Notes on a minibinder against a peptidylprolyl isomerase

A lone tryptophan sat among tyrosine, phenylalanine and isoleucine side chains at the binding site of the target, a peptidylprolyl isomerase or one domain of it. The binder was a helical protein of 94 residues. All structures and binding changes came from computation, and none were measured in the lab.

Target sequence: MIEGTGASPTVSDTVEVHYHGTLTDGTVFDSSVDRGATIKFGLGQVIKGWQEGLAMMKEGGKATLVIPSELAYGDNGSGGAVPPGATLKFEVELFKVNP

Starting binder: SMLAAMIRELRVRVKQVLFRLQISKAGARARREAAKLRRAADRFFRNWSEEHLRELLRRVERAERVLDRSPEDIDDLKRLVRELREFVRRVLRQ

Predicted complex (target, then binder):
């Protein structure tokens, strides 16, 4: 984890992040980093694990979030990329609060 | 080519929607639609058939309906899904 130096977001804020998603064995299932484009979203619109994780960060920081299967794709998986019952790990870099 | 560029952009938009559906407060129903949407997208990106693209469109439309019925405050996601639907229709017209 890398602590940032800027503002910490609240649930009323919009955040701009990069994310890099892996399975527990390190297999990449999704990555905004690999696509070269950040993503923006209102923090209050997402699940609690993401809200709490990002609220602890500051702009410029990087952290790992772990999402259990019941909050991910569950027993069904997502076809070839995410098997049934998979826990997801996200390396998240917070670029901006309210960009 | 223009079509190839559009399909590259479609891949980016689909990935963004899948990520947002996955982490959304909209709950398990939205996540189930995300799984179906991902499968439809995988089929289309393997083979650029019109049939697969129309199936992708149906999955985007289904996800949009699930989000429209959600009581959660998810307006950013609803807009993102609507924009994806509109983009898929543009690709179909090519």
């Amino acid at each position: 984890m890398i602590e940032g130096t800027g503002a910490s977001p609240t649930v009323s804020d919009t955040v701009e992040v990069h994310y890099h998603g892996t399975l527990t064995d390190g297999t990449v299932f999704d990555s905004s980093v690999d696509r070269g484009a950040t993503i923006k979203f209102g923090l209050g619109q997402v699940i609690k694990g993401w809200q709490e994780g990002l609220a602890m960060m500051k702009e410029g920081g990087k952290a790992t979030l772990v999402i259990p299967s019941e909050l991910a794709y569950g027993d069904n998986g997502s076809g070839g990329a995410v098997p049934p019952g998979a826990t997801l790990k996200f390396e998240v870099e917070l670029f901006k609060v309210n960009p | 080519s223009m079509l190839a560029a559009m399909i590259r952009e479609l891949r980016v938009r689909v990935k963004q929607v899948l990520f947002r559906l996955q982490i959304s407060k909209a709950g398990a129903r939205a996540r189930r639609e995300a799984a179906k949407l991902r499968r439809a997208a995988d089929r289309f990106f393997r083979n650029w058939s019109e049939e697969h693209l129309r199936e992708l469109l149906r999955r985007v439309e289904r996800a949009e309906r699930v989000l429209d019925r959600s009581p959660e405050d998810i307006d950013d996601l609803k807009r993102l899904v609507r924009e994806l639907r509109e983009f898929v229709r543009r690709v179909l017209r090519q």

In the starting model, the binder's first helix set Phe19 and Ile23 against the target's Trp50 and Phe41. Its second helix ran past the target's Ala72, Tyr73 and Gly79, while binder Lys25 and Asp76 hydrogen-bonded to the target's backbone between Gly42 and Gln45.

The V12F+Q22L variant was predicted to perform better than the start and became the working design. On the first helix, Phe12 reached target Arg35 and Ala37, where valine had only grazed the arginine. Leu22 gave up glutamine's hydrogen bond to the backbone of target Leu71, kept Ala72 and Tyr73, and added Phe90. A nonpolar side chain plausibly suited those rings, though neither replacement was tested separately here.

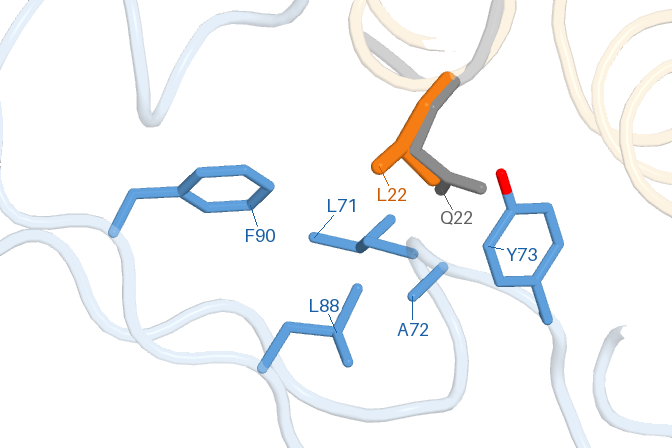
Q22L beside target Leu71, Ala72, Tyr73 and Phe90, with the old side chain gray, the new one orange and the target blue. Here and below, any dashes link polar atoms that lie close in one sampled model; a bond that most other predictions lack is treated as absent in the text.

With Q16E+R39P+D73N applied, binding was expected to strengthen, and all three replacements were carried forward. Glu16 rested more fully on target Ile39. In the second helix, Pro39 kept arginine's contact with target Gly79 but not Ser78, and nearby binder Ala34 gained target Tyr73. The loop residue Asn73 remained peripheral. Closer seating of the second helix may have helped, but the credit could not be divided.

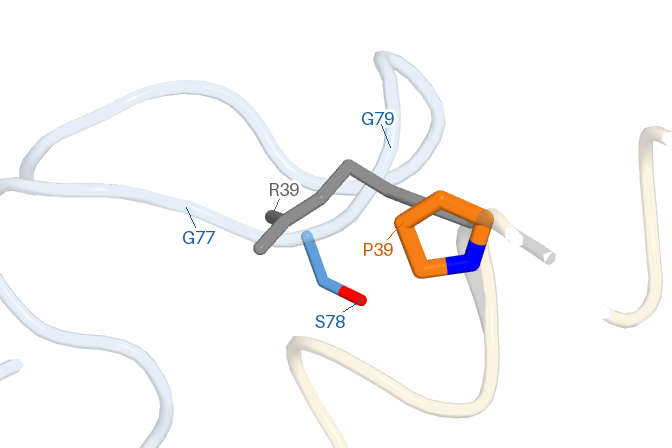
R39P next to target Gly77, Ser78 and Gly79.

F19Y+N73D came out as likely far looser than the working design, with no reliable bound arrangement, and was dropped. Binder Phe19 had nestled among target Tyr19, Ile39, Trp50 and Phe90. Since the starting binder had tolerated Asp73, the likelier cause was tyrosine's hydroxyl, which needs extra room and a polar partner.

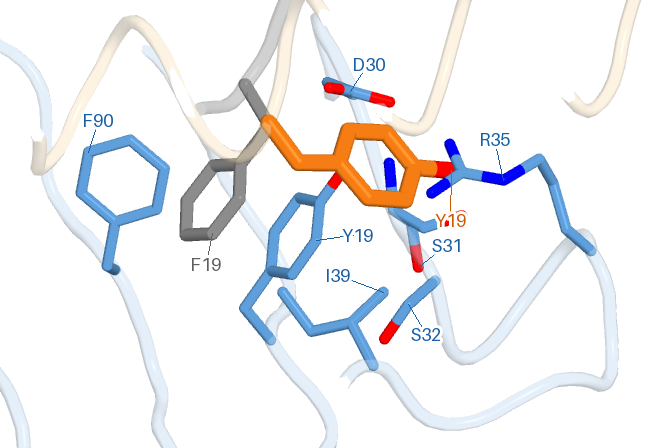
F19Y, overlaid on the earlier pose, near target Tyr19, Asp30, Ile39 and Phe90.

Predicted binding strength for E16M+F19L+K25Y was far lower than for the working design, and the model could not place it with confidence. The variant changed the residue on target Ile39, swapped the pocket's phenyl ring for a smaller branched chain, and put a bulky ring in the binder loop that followed target Gly44 to Val46. An underfilled pocket was one possible explanation.

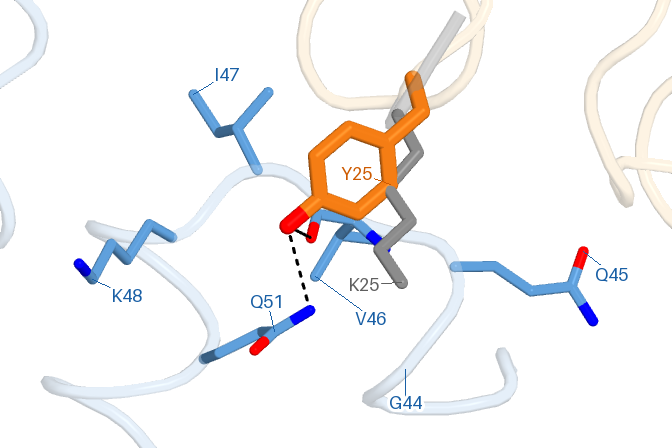
K25Y alongside target Gly44, Gln45, Val46 and Ile47.

Against the target, L22F+R31H performed worse in the prediction and was set aside. Phe22 reached target Leu88 but left Ala72. In the second helix, Arg31 had lain on target Leu71 and Ala72 and hydrogen-bonded to the backbone of Glu70 and Ala72, whereas the shorter histidine made no lasting contact. Either change could have loosened the hold on this short target helix.

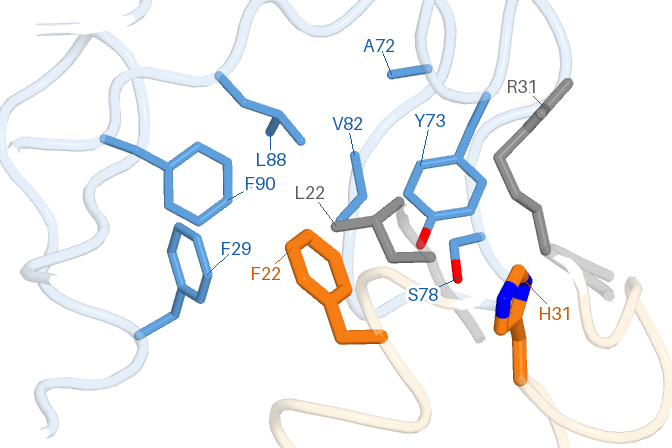
L22F+R31H with target Ala72, Tyr73, Leu88 and Phe90.

Applying K15R+F19W+R38L was expected to weaken binding greatly, and no dependable complex emerged. Binder Lys15 had leaned on target Arg35, and binder Arg38 had made a hydrogen bond to target Ser78 that leucine's side chain could not supply. Tryptophan may also have been too large for the pocket around position 19. The working design stood.

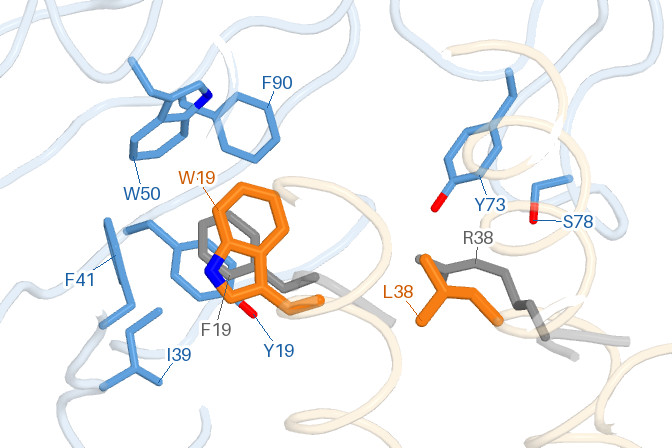
F19W+R38L, superimposed on the earlier pose, among target Tyr19, Trp50, Ser78 and Phe90.

K25L+N73Q+D76E was computed to be about on par with the working design and was not kept. Leu25 lost the hydrogen bond to target Gly44 but preserved the main-chain pairing with Gln45, while binder Gln73 stayed marginal. On the fourth helix, Glu76 shed one hydrogen bond to target Gln45, retained the bond to Gly42 and touched Phe41. This edge seemed to accept new side chains while its main-chain bonds to Gln45 survived.

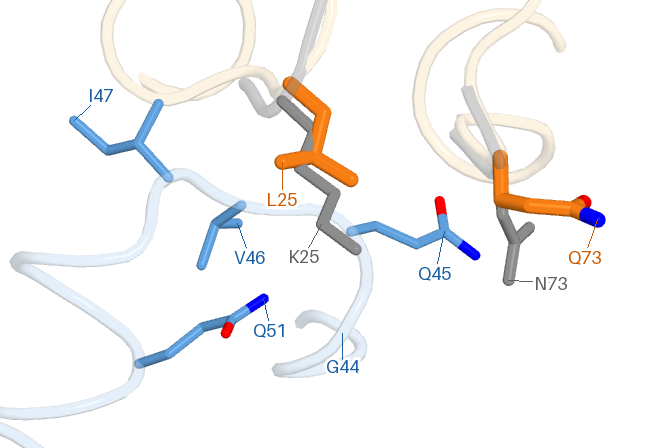
K25L+N73Q beside target Gly44, Gln45 and Val46.

Modelled binding for F12V alone was stronger than for the working design, so this return to valine was adopted. Phe12 had rested on target Arg35, which Val12 only brushed. The contacts did not explain the gain, but it suggested that the first variant had owed more to Leu22 than to Phe12.

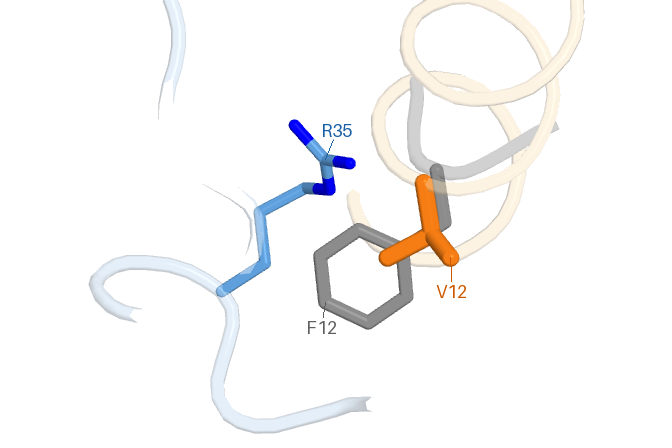
F12V opposite target Arg35.

The E16K+L18A+N73Q variant performed about as well as the working design in the model and was not retained. Lys16 lay on target Ile39 as glutamate had, hinting that the charge there mattered little. Binder Ala18 and Gln73 merely skimmed target Tyr73 and Gln45, respectively, like their predecessors. Elsewhere, binder Arg20 gained a hydrogen bond to target Gln45 and binder Arg38 lost one to Tyr73.

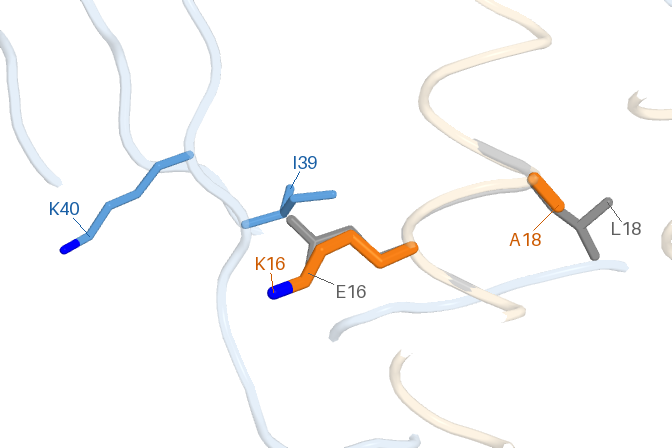
E16K+L18A, with target Ile39 and Lys40.

With F19H+I23V+D76N, the predicted interaction weakened sharply, leaving no trustworthy pose, and the variant was discarded. Histidine was smaller and more polar than the phenylalanine it replaced. Valine shortened a side chain that had covered target Phe41, Val46 and Trp50, and asparagine removed a charge beside target Gln45. Reduced hydrophobic packing was a reasonable, unisolated cause.

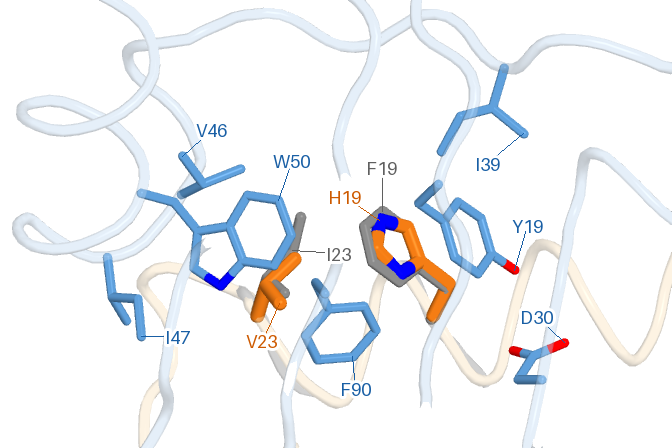
F19H+I23V, laid over the earlier pose, near target Tyr19, Val46, Trp50 and Phe90.

V12F+R20L+A28E came out as likely tighter and became the working design. Phe12 again met target Arg35 and Ala37, Leu20 took over arginine's place on Phe41, and Glu28 stayed clear of the target. Binder Lys15 gained a salt bridge to target Asp30, and binder Leu22 moved from Phe90 to Leu88. Because valine had done better at position 12 in isolation, an uncharged leucine on the Phe41 ring was the more appealing explanation, though it was never tested alone.

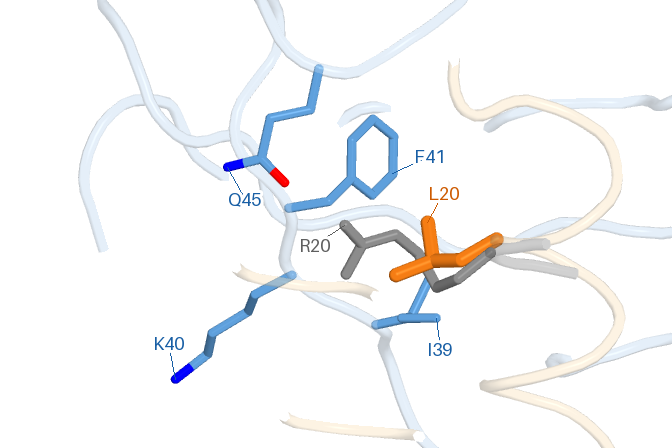
R20L beside target Ile39, Phe41 and Gln45.

Computed binding for F19Y+K25E+P39E fell far below the working design, which was kept, and the binder shifted position. Its Tyr19 left target Phe41 and Phe90 and picked up Thr22 and Phe29. Glu25 kept the main-chain bond to target Gln45 but lost Gly44 and Val46, while Glu39 let go of Gly79. The salt bridge from binder Lys15 also disappeared. The shift was consistent with a pocket poorly suited to a hydroxyl, although the glutamates could have contributed.

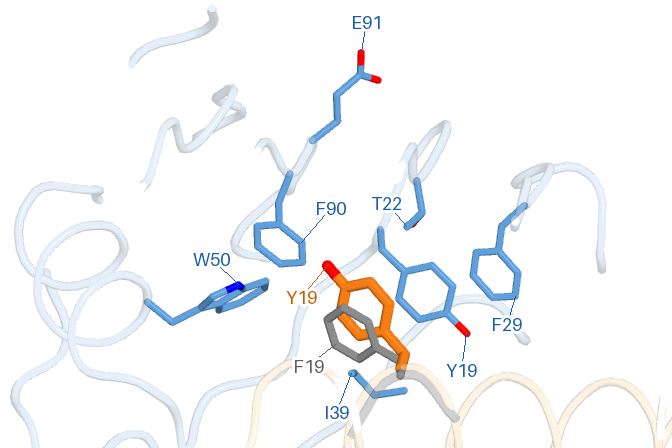
F19Y, with the old binder laid onto the new pose, among target Tyr19, Thr22, Phe29 and Trp50.

Against the target, K15T+L22M+D42Q was predicted to do worse and was dropped. Thr15 touched target Arg35 but could not replace lysine's salt bridge to Asp30, and Gln42 lost aspartate's faint contact with Ala81. Met22 added target Phe90, yet binder Arg31 came away from Leu71 and Ala72. The lost contacts may have outweighed methionine's extra reach.

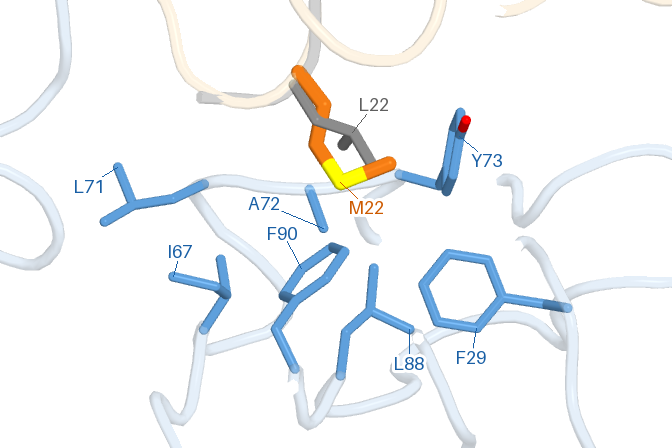
L22M among target Leu71, Ala72, Tyr73, Leu88 and Phe90.

When R31K+E86R was applied, binding was expected to stay about the same, so the working design remained. Lys31 only grazed target Ile47 and Leu71, without arginine's backbone hydrogen bond, and binder position 86 stayed out of contact. The salt bridge from binder Lys15 was lost, while binder Arg38 gained a hydrogen bond to target Ser78. Neither lost interaction appeared indispensable.

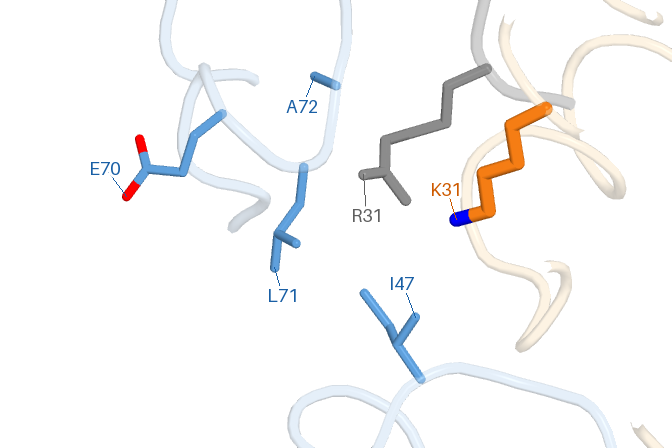
R31K near target Ile47, Glu70, Leu71 and Ala72.

V88I was likely on par with the working design in the calculation and was not adopted. Neither side chain at this fourth-helix position reached the target. Binder Arg38 lost a salt bridge to target Asp30 and binder Leu22 regained Phe90, suggesting that such contacts could come and go with little consequence.

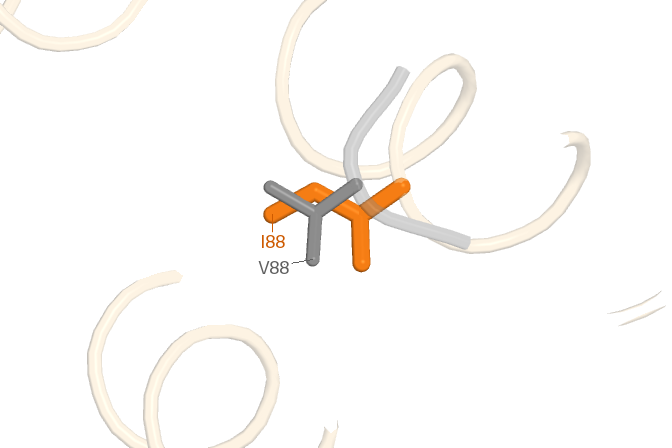
V88I, with no target residue near enough to be drawn.

Predicted binding strength for L22F+I23M was far lower than for the working design, and it was set aside. Phe22 reached target Ile67 and Phe90 but left Tyr73, as did binder Ala34. Met23 kept the main-chain bond to target Ile47 and reached Phe90, but abandoned Phe41. The larger or longer side chains seemed to trade useful packing for a poorer fit, with neither isolated.

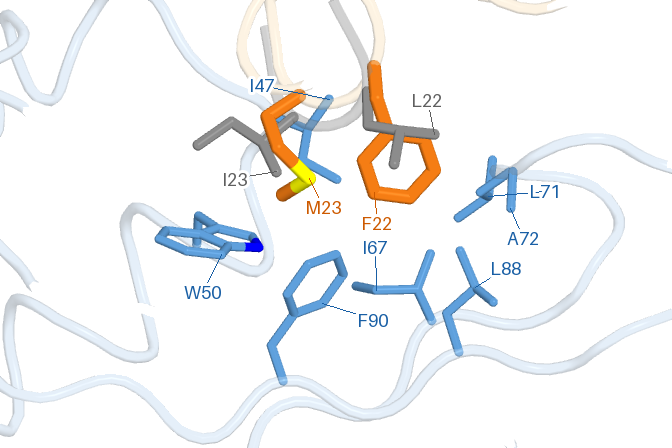
L22F+I23M among target Ile47, Trp50, Ile67, Leu88 and Phe90.

The best design overall was therefore V12F+Q16E+R20L+Q22L+A28E+R39P+D73N. It had a confidently modelled interface and was predicted to bind far better than the start.

Final binder: SMLAAMIRELRFRVKEVLFLLLISKAGERARREAAKLRPAADRFFRNWSEEHLRELLRRVERAERVLDRSPENIDDLKRLVRELREFVRRVLRQ

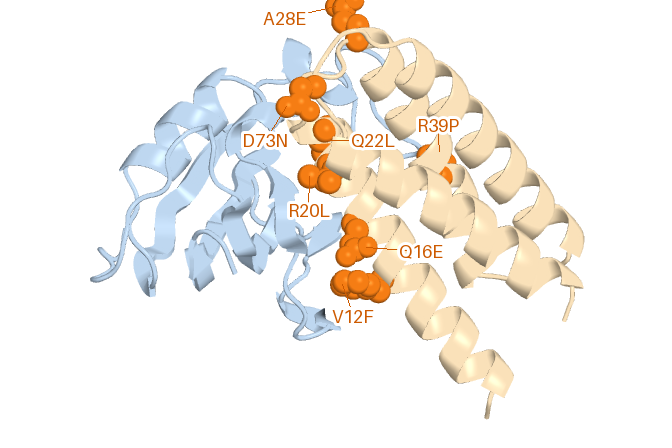
The final complex, with the target pale blue, the binder pale orange and side chains that differ from the start as orange spheres.

The predictions favored a closely fitted hydrophobic center on the binder's first helix: Phe19 among target Tyr19, Ile39, Phe41, Trp50 and Phe90, and Ile23 on Phe41, Val46 and Trp50. Flanking leucines, at position 22 against target Ala72 and Tyr73 and at position 20 against Phe41, each arrived in an improved variant.

Around that center, the favored designs kept main-chain hydrogen bonds from binder positions 23 and 25 to target Ile47 and Gln45, an acidic residue at 76 beside Gln45, a long basic one at 31, and Pro39 on target Gly79. Binder positions 16, 18, 25 and 73 tolerated some variation, and the evidence on Phe12 was mixed. The predictions argued against tyrosine, tryptophan, histidine or leucine at 19, phenylalanine or methionine at 22, and valine or methionine at 23, although each was tried only alongside other replacements.